# Shaping a minibinder for a TnsA endonuclease domain protein

The target is a bacterial protein containing a TnsA endonuclease N-terminal domain.

Target sequence: MQKKNYKGRCEKKELTKSKETCRFFGDIQSAYGDILENDPKVTEIICNMPMEGLELGEYTSDFVCKLSDSTYMVRECVQRKHLIKPKTVKELEESRKFWAKHGISNWGIVTNKEEYHEGQP

The starting binder, 90 residues long: QREREREREREREEELAALFALLLKILAEEEGNDDVNEEVFFTIELINKKGQQVFQMRFQAPKGKKLSEEAIKEIKEALEEFYEVFEKLQ

In silico complex, binder last:
């Protein structure tokens, strides 16, 4: 989850399932984009989907996808070390509530198994 | 030193405790809501450094219903099993 106008370093990828070039802000989001691209159950990918009306301000969800059964899912990418931060927890709760109100109950997080080395942002 | 190993273990336990608190808060906040009879889902996926999904866990509860003590216990047990997968996959 990122603020709408976040200006951090990103990786750009052209995904066949996305109408626009995807901007990935971190290794988890970039890796999960490739997983979604290769998942036969995923038919459409929207990267960095804006969420309007959050109390926290304007944020984007990392992925909103259309599935082959015509349902939608949301995935928020988060480093495991950030899960103990109250701000991160609140951001994730706001995302889940937002998408539940918009009729998308298939919501989840994507996190890293391995801990990152020192010096990674 | 063993203190460094214990400190990393505490960090992992704190991360799991944070996931558990988040999951309970999501499910408990739906308890007093009179909205439609829909299910609440919470999915956790793990990605390794090679960019592969190595684990997925899904939690599901009826919206607007209070979690029983048995359901809370089952959630705790599932998260503890998840943590053991972390240990084995390292």
């Amino acid at each position: 989850m990122q603020k709408k106008n976040y200006k951090g370093r990103c990786e750009k990828k052209e995904l066949t399932k996305s109408k626009e070039t995807c901007r990935f802000f971190g290794d988890i989001q970039s890796a999960y984009g490739d997983i979604l691209e290769n998942d036969p159950k995923v038919t459409e990918i929207i990267c960095n989907m804006p969420m309007e009306g959050l109390e926290l301000g304007e944020y984007t969800s990392d992925f909103v996808c259309k599935l082959s059964d015509s349902t939608y899912m949301v995935r928020e990418c988060v480093q495991r070390k950030h899960l103990i931060k109250p701000k991160t927890v609140k951001e994730l709760e706001e995302s889940r509530k937002f998408w539940a109100k918009h009729g998308i109950s298939n919501w989840g997080i994507v996190t890293n198994k391995e801990e990152y080395h020192e010096g990674q942002p | 030193q063993r203190e460094r190993e214990r400190e990393r273990e505490r960090e992992r336990e704190e991360e799991l405790a944070a996931l558990f608190a988040l999951l309970l808060k999501i499910l408990a906040e739906e308890e007093g809501n009179d909205d439609v009879n829909e299910e609440v889902f919470f999915t956790i996926e793990l990605i390794n450094k090679k960019g592969q999904q190595v684990f997925q866990m899904r939690f599901q509860a009826p919206k607007g219903k209070k979690l029983s003590e048995e359901a809370i216990k089952e959630i705790k047990e599932a998260l503890e099993e998840f943590y053991e997968v972390f240990e084995k996959l390292q």

The site centers on the target's strand W107–N112, flanked by helices carrying Y32, R80 and R96. The binder pairs its first strand with this strand and lays its first helix alongside. All structures and effects on binding described here come from computation rather than measurement.

Mutations are always in the binder, and each variant is made from, and compared with, the best design so far.

## The second helix and the paired strand

What does F86→I do in the second helix, where phenylalanine rests against target R80 and K113?

Prediction: The variant comes out far ahead and becomes the best design so far. I86 keeps only target R80, while binder L46, I47 and K49 gain target N112, I28 and Y116, respectively. Isoleucine may let the neighboring strand settle better, though a salt bridge to target K97 is lost.

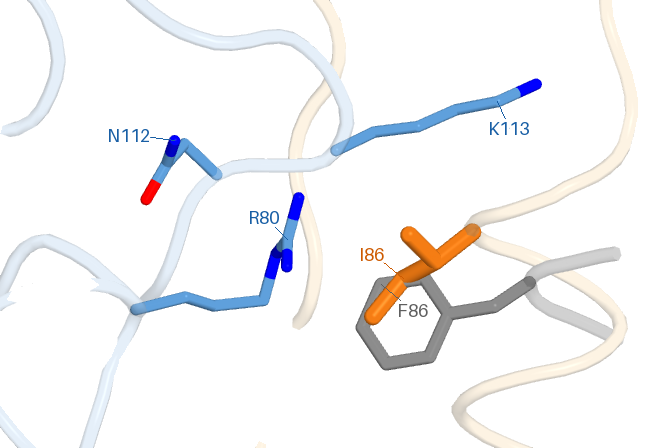
F86→I, with the old side chain gray, the new one orange, and target R80, N112 and K113 blue. Each close-up shows one of several predicted models, with close polar atoms joined by dashes; the text follows the consensus of the predictions, so the two can differ.

How does V40→I + E45→F + I47→S fare in the first strand? V40 grazes target R96, E45 bonds to target Y32 and R75, and I47 contacts target I28 and V110.

Prediction: It falls far behind, with no reliable placement on the target. Removing both a charge pair and a hydrophobic contact is a plausible cause.

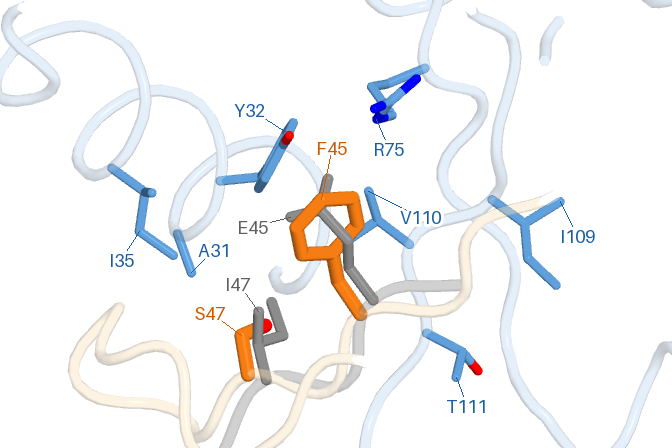
E45→F + I47→S near target Y32, R75 and V110.

What follows from E30→L + L46→K + L89→W? Strand residue L46 lies against target T111, N112 and K113. In the loops, E30 has no steady partner and L89 brushes target K113.

Prediction: This one lands far behind, its position on the target uncertain. Lysine near target K113 may be repelled, but its effect is not isolated.

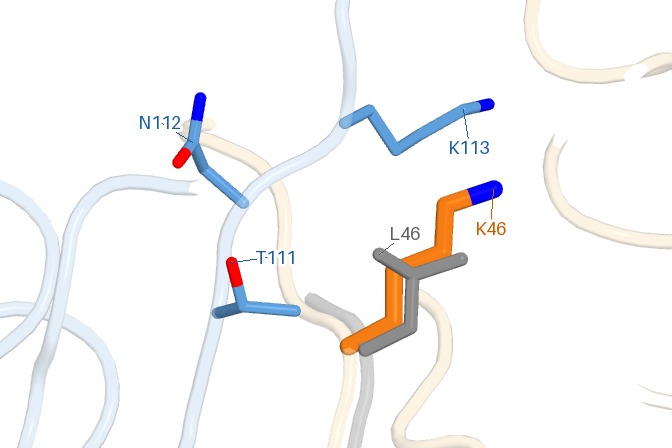
L46→K beside target T111, N112 and K113.

What happens with E15→D + E30→M + E45→I? First-helix E15 forms a salt bridge with target R80, E30 lacks a steady contact, and E45 hydrogen-bonds to target Y32 and pairs with target R75.

Prediction: The design comes out far behind. I45 preserves the backbone pairing but loses both polar side-chain interactions, D15 trades its salt bridge for a backbone hydrogen bond, and M30 skims target R96. The lost charge pairs probably contribute.

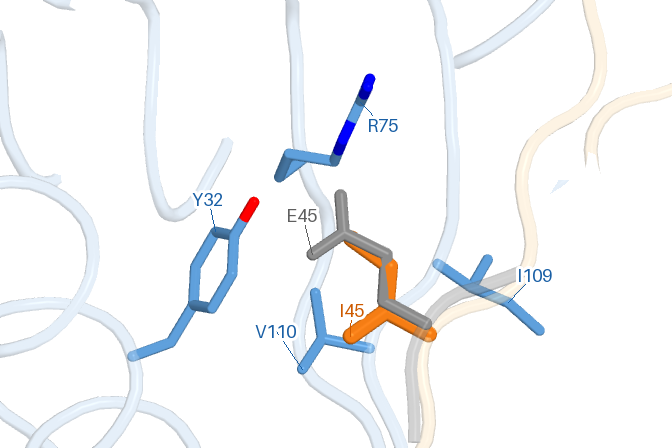
E45→I with target Y32, R75 and V110.

Where does F42→P + I44→V + I47→L leave the design? Along the strand, F42 covers target W107 and I109, I44 meets target I109, and I47 meets target I28 and V110.

Prediction: It ends up far behind. P42 and V44 hardly reach their partners, although L47 adds target Y32. Proline lacks a backbone NH and may distort the strand, but any of these mutations could matter.

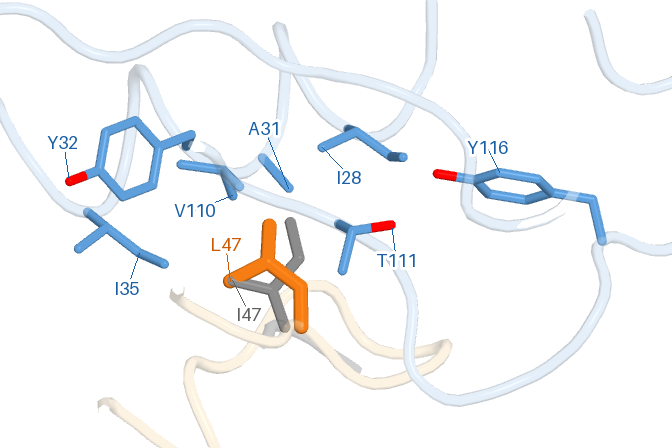
I47→L among target I28, Y32 and V110.

## The first helix and its neighbors

What is the effect of I26→E, where the first helix leans on target R96?

Prediction: The mutation puts the design far behind. E26 loses that contact and sits near target E93, suggesting that charge repulsion has replaced useful nonpolar packing.

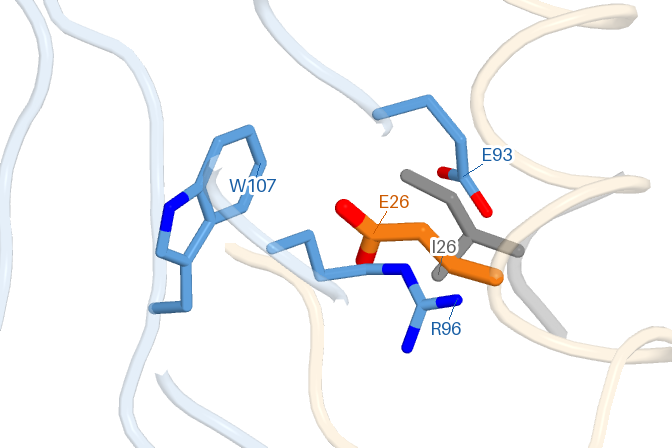
I26→E near target E93, R96 and W107.

How does I26→L + N48→D + F82→L compare? I26 contacts target R96, loop residue N48 brushes target K113, E114 and Y116, and second-helix F82 rests on target T111.

Prediction: It comes out ahead, and all three mutations carry forward. L26 reaches target E93, R96 and W107, D48 stays peripheral, and L82 has no steady contact. Broader packing at 26 may help, though the credit cannot be assigned.

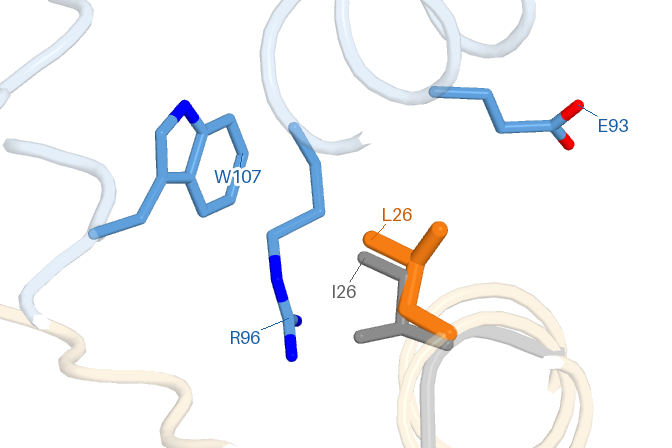
I26→L beside target E93, R96 and W107.

What about E15→K + L26→Y + E29→P? E15 pairs with target R80, L26 nestles against target E93, R96 and W107, and loop residue E29 grazes target K97.

Prediction: The variant drops far behind, and no dependable arrangement emerges. Lysine facing target R80, a bulky ring at 26 or proline's restricted backbone could each be responsible.

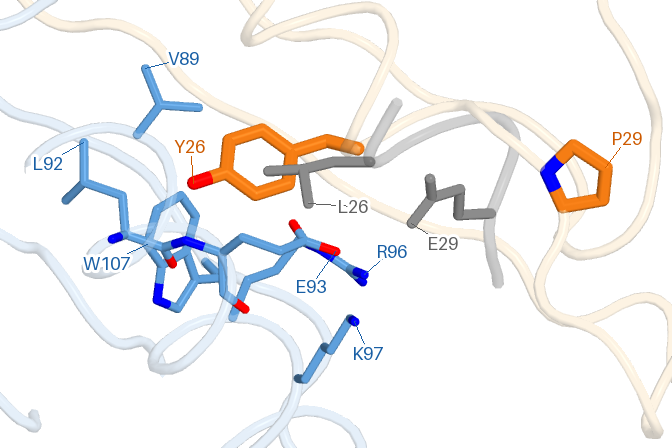
L26→Y + E29→P near target E93, R96, K97 and W107.

How does E39→D + E45→D + I86→P turn out? Strand residue E39 skims target S105, E45 bonds to target Y32 and R75, and I86 touches target R80.

Prediction: It comes out far behind. D39 and D45 keep the earlier interactions, but P86 leaves target R80. Proline may disturb the second helix, although a cost from shortening E45 cannot be excluded.

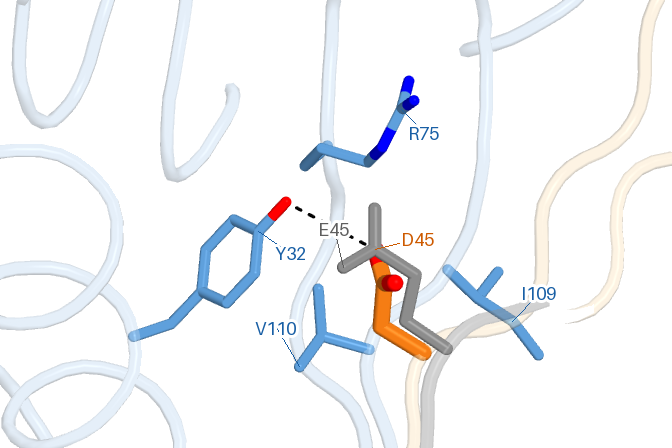
E45→D with target Y32, R75 and V110.

What does E14→L do at a first-helix position that only brushes target I84?

Prediction: The two designs come out about level, so E14 stays. Leucine makes equally slight contact, probably too peripheral to matter. Binder E30 loses its salt bridge to target R96 without evident cost.

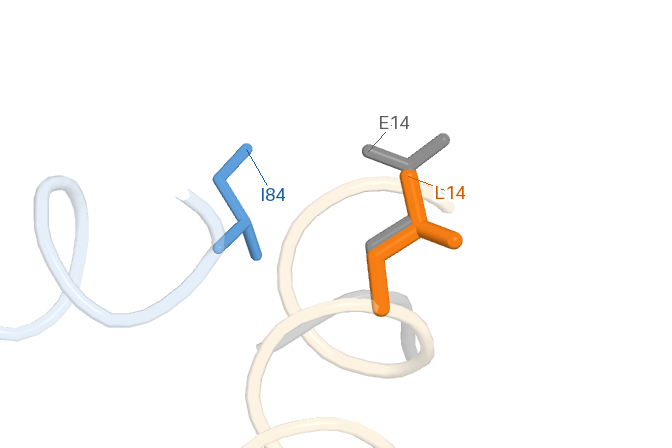
E14→L beside target I84.

## The strand and the helices around it

What happens with I47→W, where isoleucine fits against target Y32, I35 and V110?

Prediction: Tryptophan sends the design far behind, without a trustworthy placement. This hydrophobic patch probably lacks room for so large a ring system.

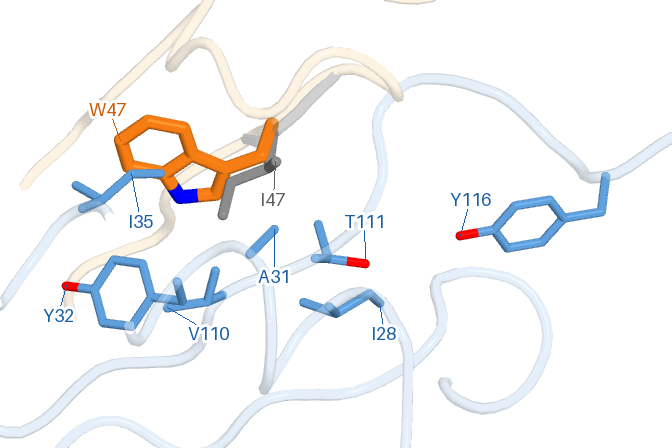
I47→W among target I28, Y32, I35 and V110.

How does E30→D + E45→L + Q53→Y fare? E30 now pairs with target R96, E45 bonds to target Y32 and R75, and loop residue Q53 grazes target I35.

Prediction: It finishes far behind. Y53 gains packing with target Y32 and I35, but D30 loses its salt bridge and L45 loses glutamate's polar side-chain bonds. The added packing apparently cannot make up the difference.

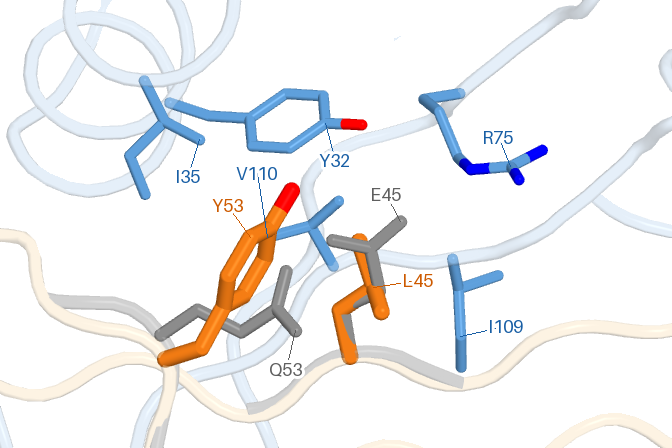
E45→L + Q53→Y near target Y32, I35 and R75.

What comes of R8→A + E15→N + I86→V? First-helix R8 lightly touches target E115, while E15 and I86 both contact target R80, the former through a salt bridge.

Prediction: The variant is far behind and cannot be placed with confidence. Neutralizing one partner of target R80 and shortening the other may undermine this end of the interface.

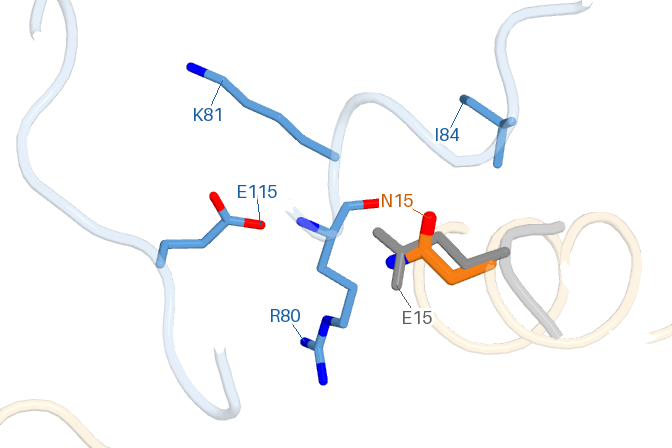
E15→N near target R80, K81 and E115.

Where does L26→I + F42→V + I44→V stand? L26 contacts target E93, R96 and W107, F42 covers target W107 and I109, and I44 meets target I109.

Prediction: It comes out ahead and becomes the best design so far. I26 keeps target R96 and W107, V42 keeps target W107, and V44 keeps target I109. Binder E29 takes over the salt bridge to target R96 from E30, and D48 gains target K113. Valine's preference for strands may help, but the contacts alone do not explain the gain.

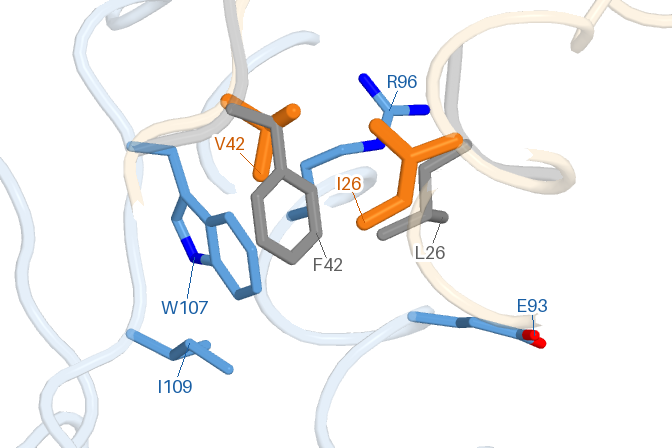
L26→I + F42→V with target R96, W107 and I109.

## The helical face and the adjoining loops

What does A18→M + I26→V + V42→I do? First-helix A18 sits against target L83 and I84, I26 against target R96 and W107, and V42 against target W107.

Prediction: The design falls far behind. M18 adds target V89 and I42 retains target W107, but V26 loses that tryptophan. This loss, or crowding by the larger side chains, may outweigh the new contacts.

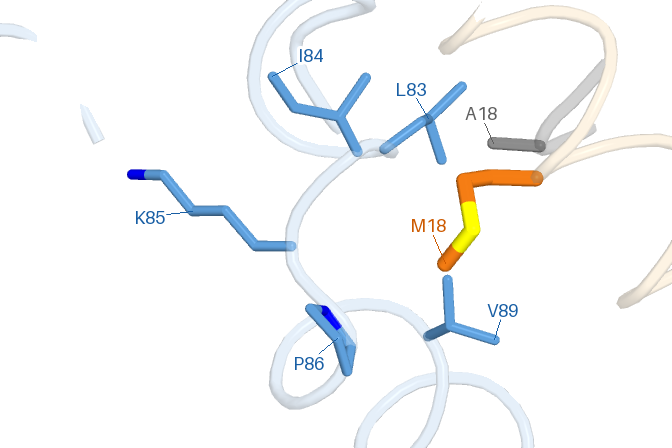
A18→M beside target L83, I84 and V89.

What about I26→T + I47→L + D48→G? I26 rests on target R96 and W107, I47 on target I28 and V110, and D48 on target K113.

Prediction: This variant comes out far behind. The binder shifts, with T26 meeting target V89, L47 adding target Y32 and G48 skimming target Y116. Salt bridges to target E93 and R96 disappear. A smaller, polar residue at 26 may anchor the helix poorly, and glycine may loosen the loop.

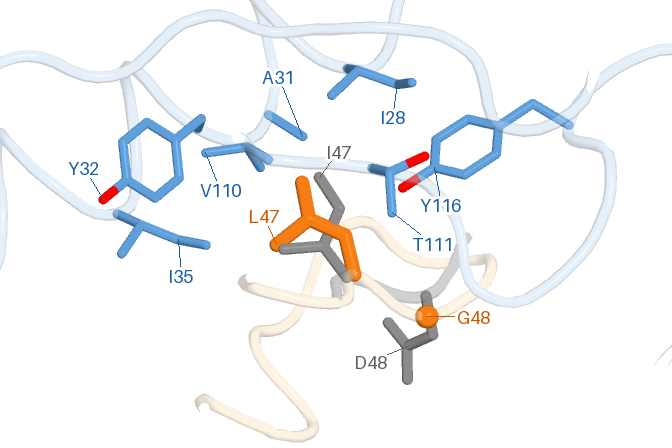
I47→L + D48→G near target I28, Y32, V110 and Y116.

How does R12→L + A18→V + L19→R compare? In the first helix, R12 grazes target R80, A18 contacts target L83 and I84, and L19 contacts target L83.

Prediction: It trails far behind, with no convincing docked position. Arginine would bring charge to a hydrophobic contact, and valine may crowd position 18.

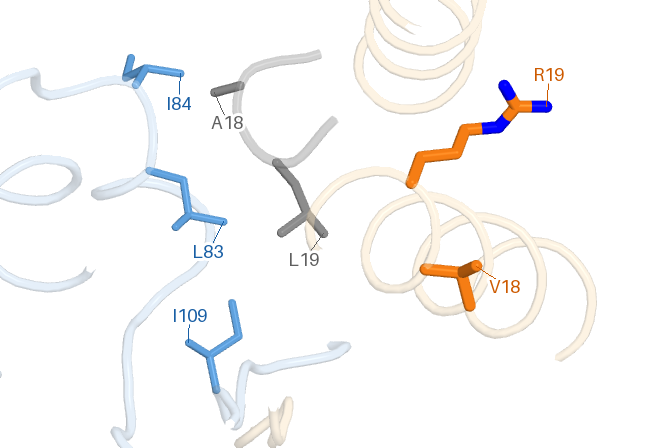
L19→R + A18→V, overlaid on the earlier design's pose, with target L83, I84 and I109.

What follows from E14→S + E15→G + F41→Y? E14 brushes target I84, E15 pairs with target R80, and strand residue F41 lies against target S105.

Prediction: The result is far behind. S14 and G15 only skim target I84, and Y41 makes glancing contact with target S105 and W107. Losing the salt bridge to target R80 is a likely cost, and glycine may also destabilize the helix.

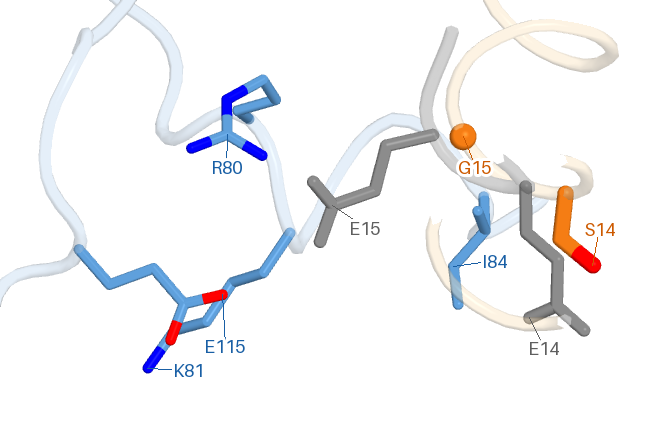
E15→G + E14→S near target R80, I84 and E115.

## The whole interface

The best design overall carries F42→V + I44→V + N48→D + F82→L + F86→I, with position 26 back to isoleucine. It comes out far ahead of the start in the prediction, and its interface is modelled with confidence.

Final sequence: QREREREREREREEELAALFALLLKILAEEEGNDDVNEEVFVTVELIDKKGQQVFQMRFQAPKGKKLSEEAIKEIKEALEELYEVIEKLQ

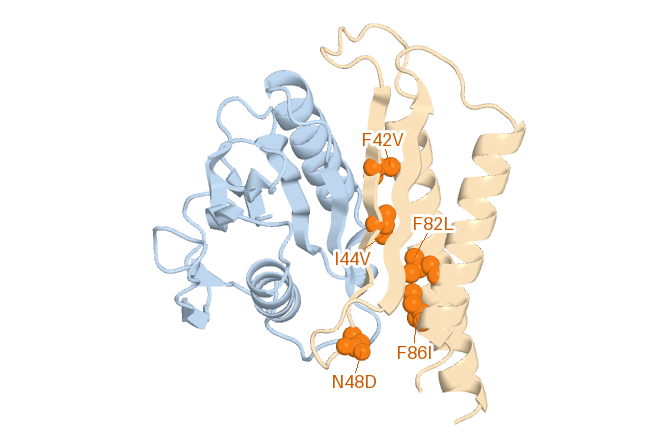
The final complex, with the target pale blue, the binder pale orange and side chains that differ from the start as orange spheres.

The predictions favor a binder strand whose positions 43, 45 and 47 form backbone hydrogen bonds along target W107–K113. Glutamate at 45 suits target Y32 and R75, and isoleucine at 47 suits the hydrophobic patch around target V110. Valines at 42 and 44 and leucine at 46 complete the strand's packing.

Around the strand, they favor isoleucine or leucine at 26 against target R96 and W107, with a small A18 and a nonpolar L19 against target L83. Target R80 is best met by glutamate at 15 and isoleucine at 86, the latter being the only gain traced to a single mutation.

The clearest things to avoid are a negative charge at 26 and tryptophan at 47, each tested alone. Combined mutations also argue, less directly, against proline in the paired strand or second helix, positive charge at 19 or 46, and giving up the salt bridges to target R75 and R80. Extra contacts alone do not ensure better predicted binding.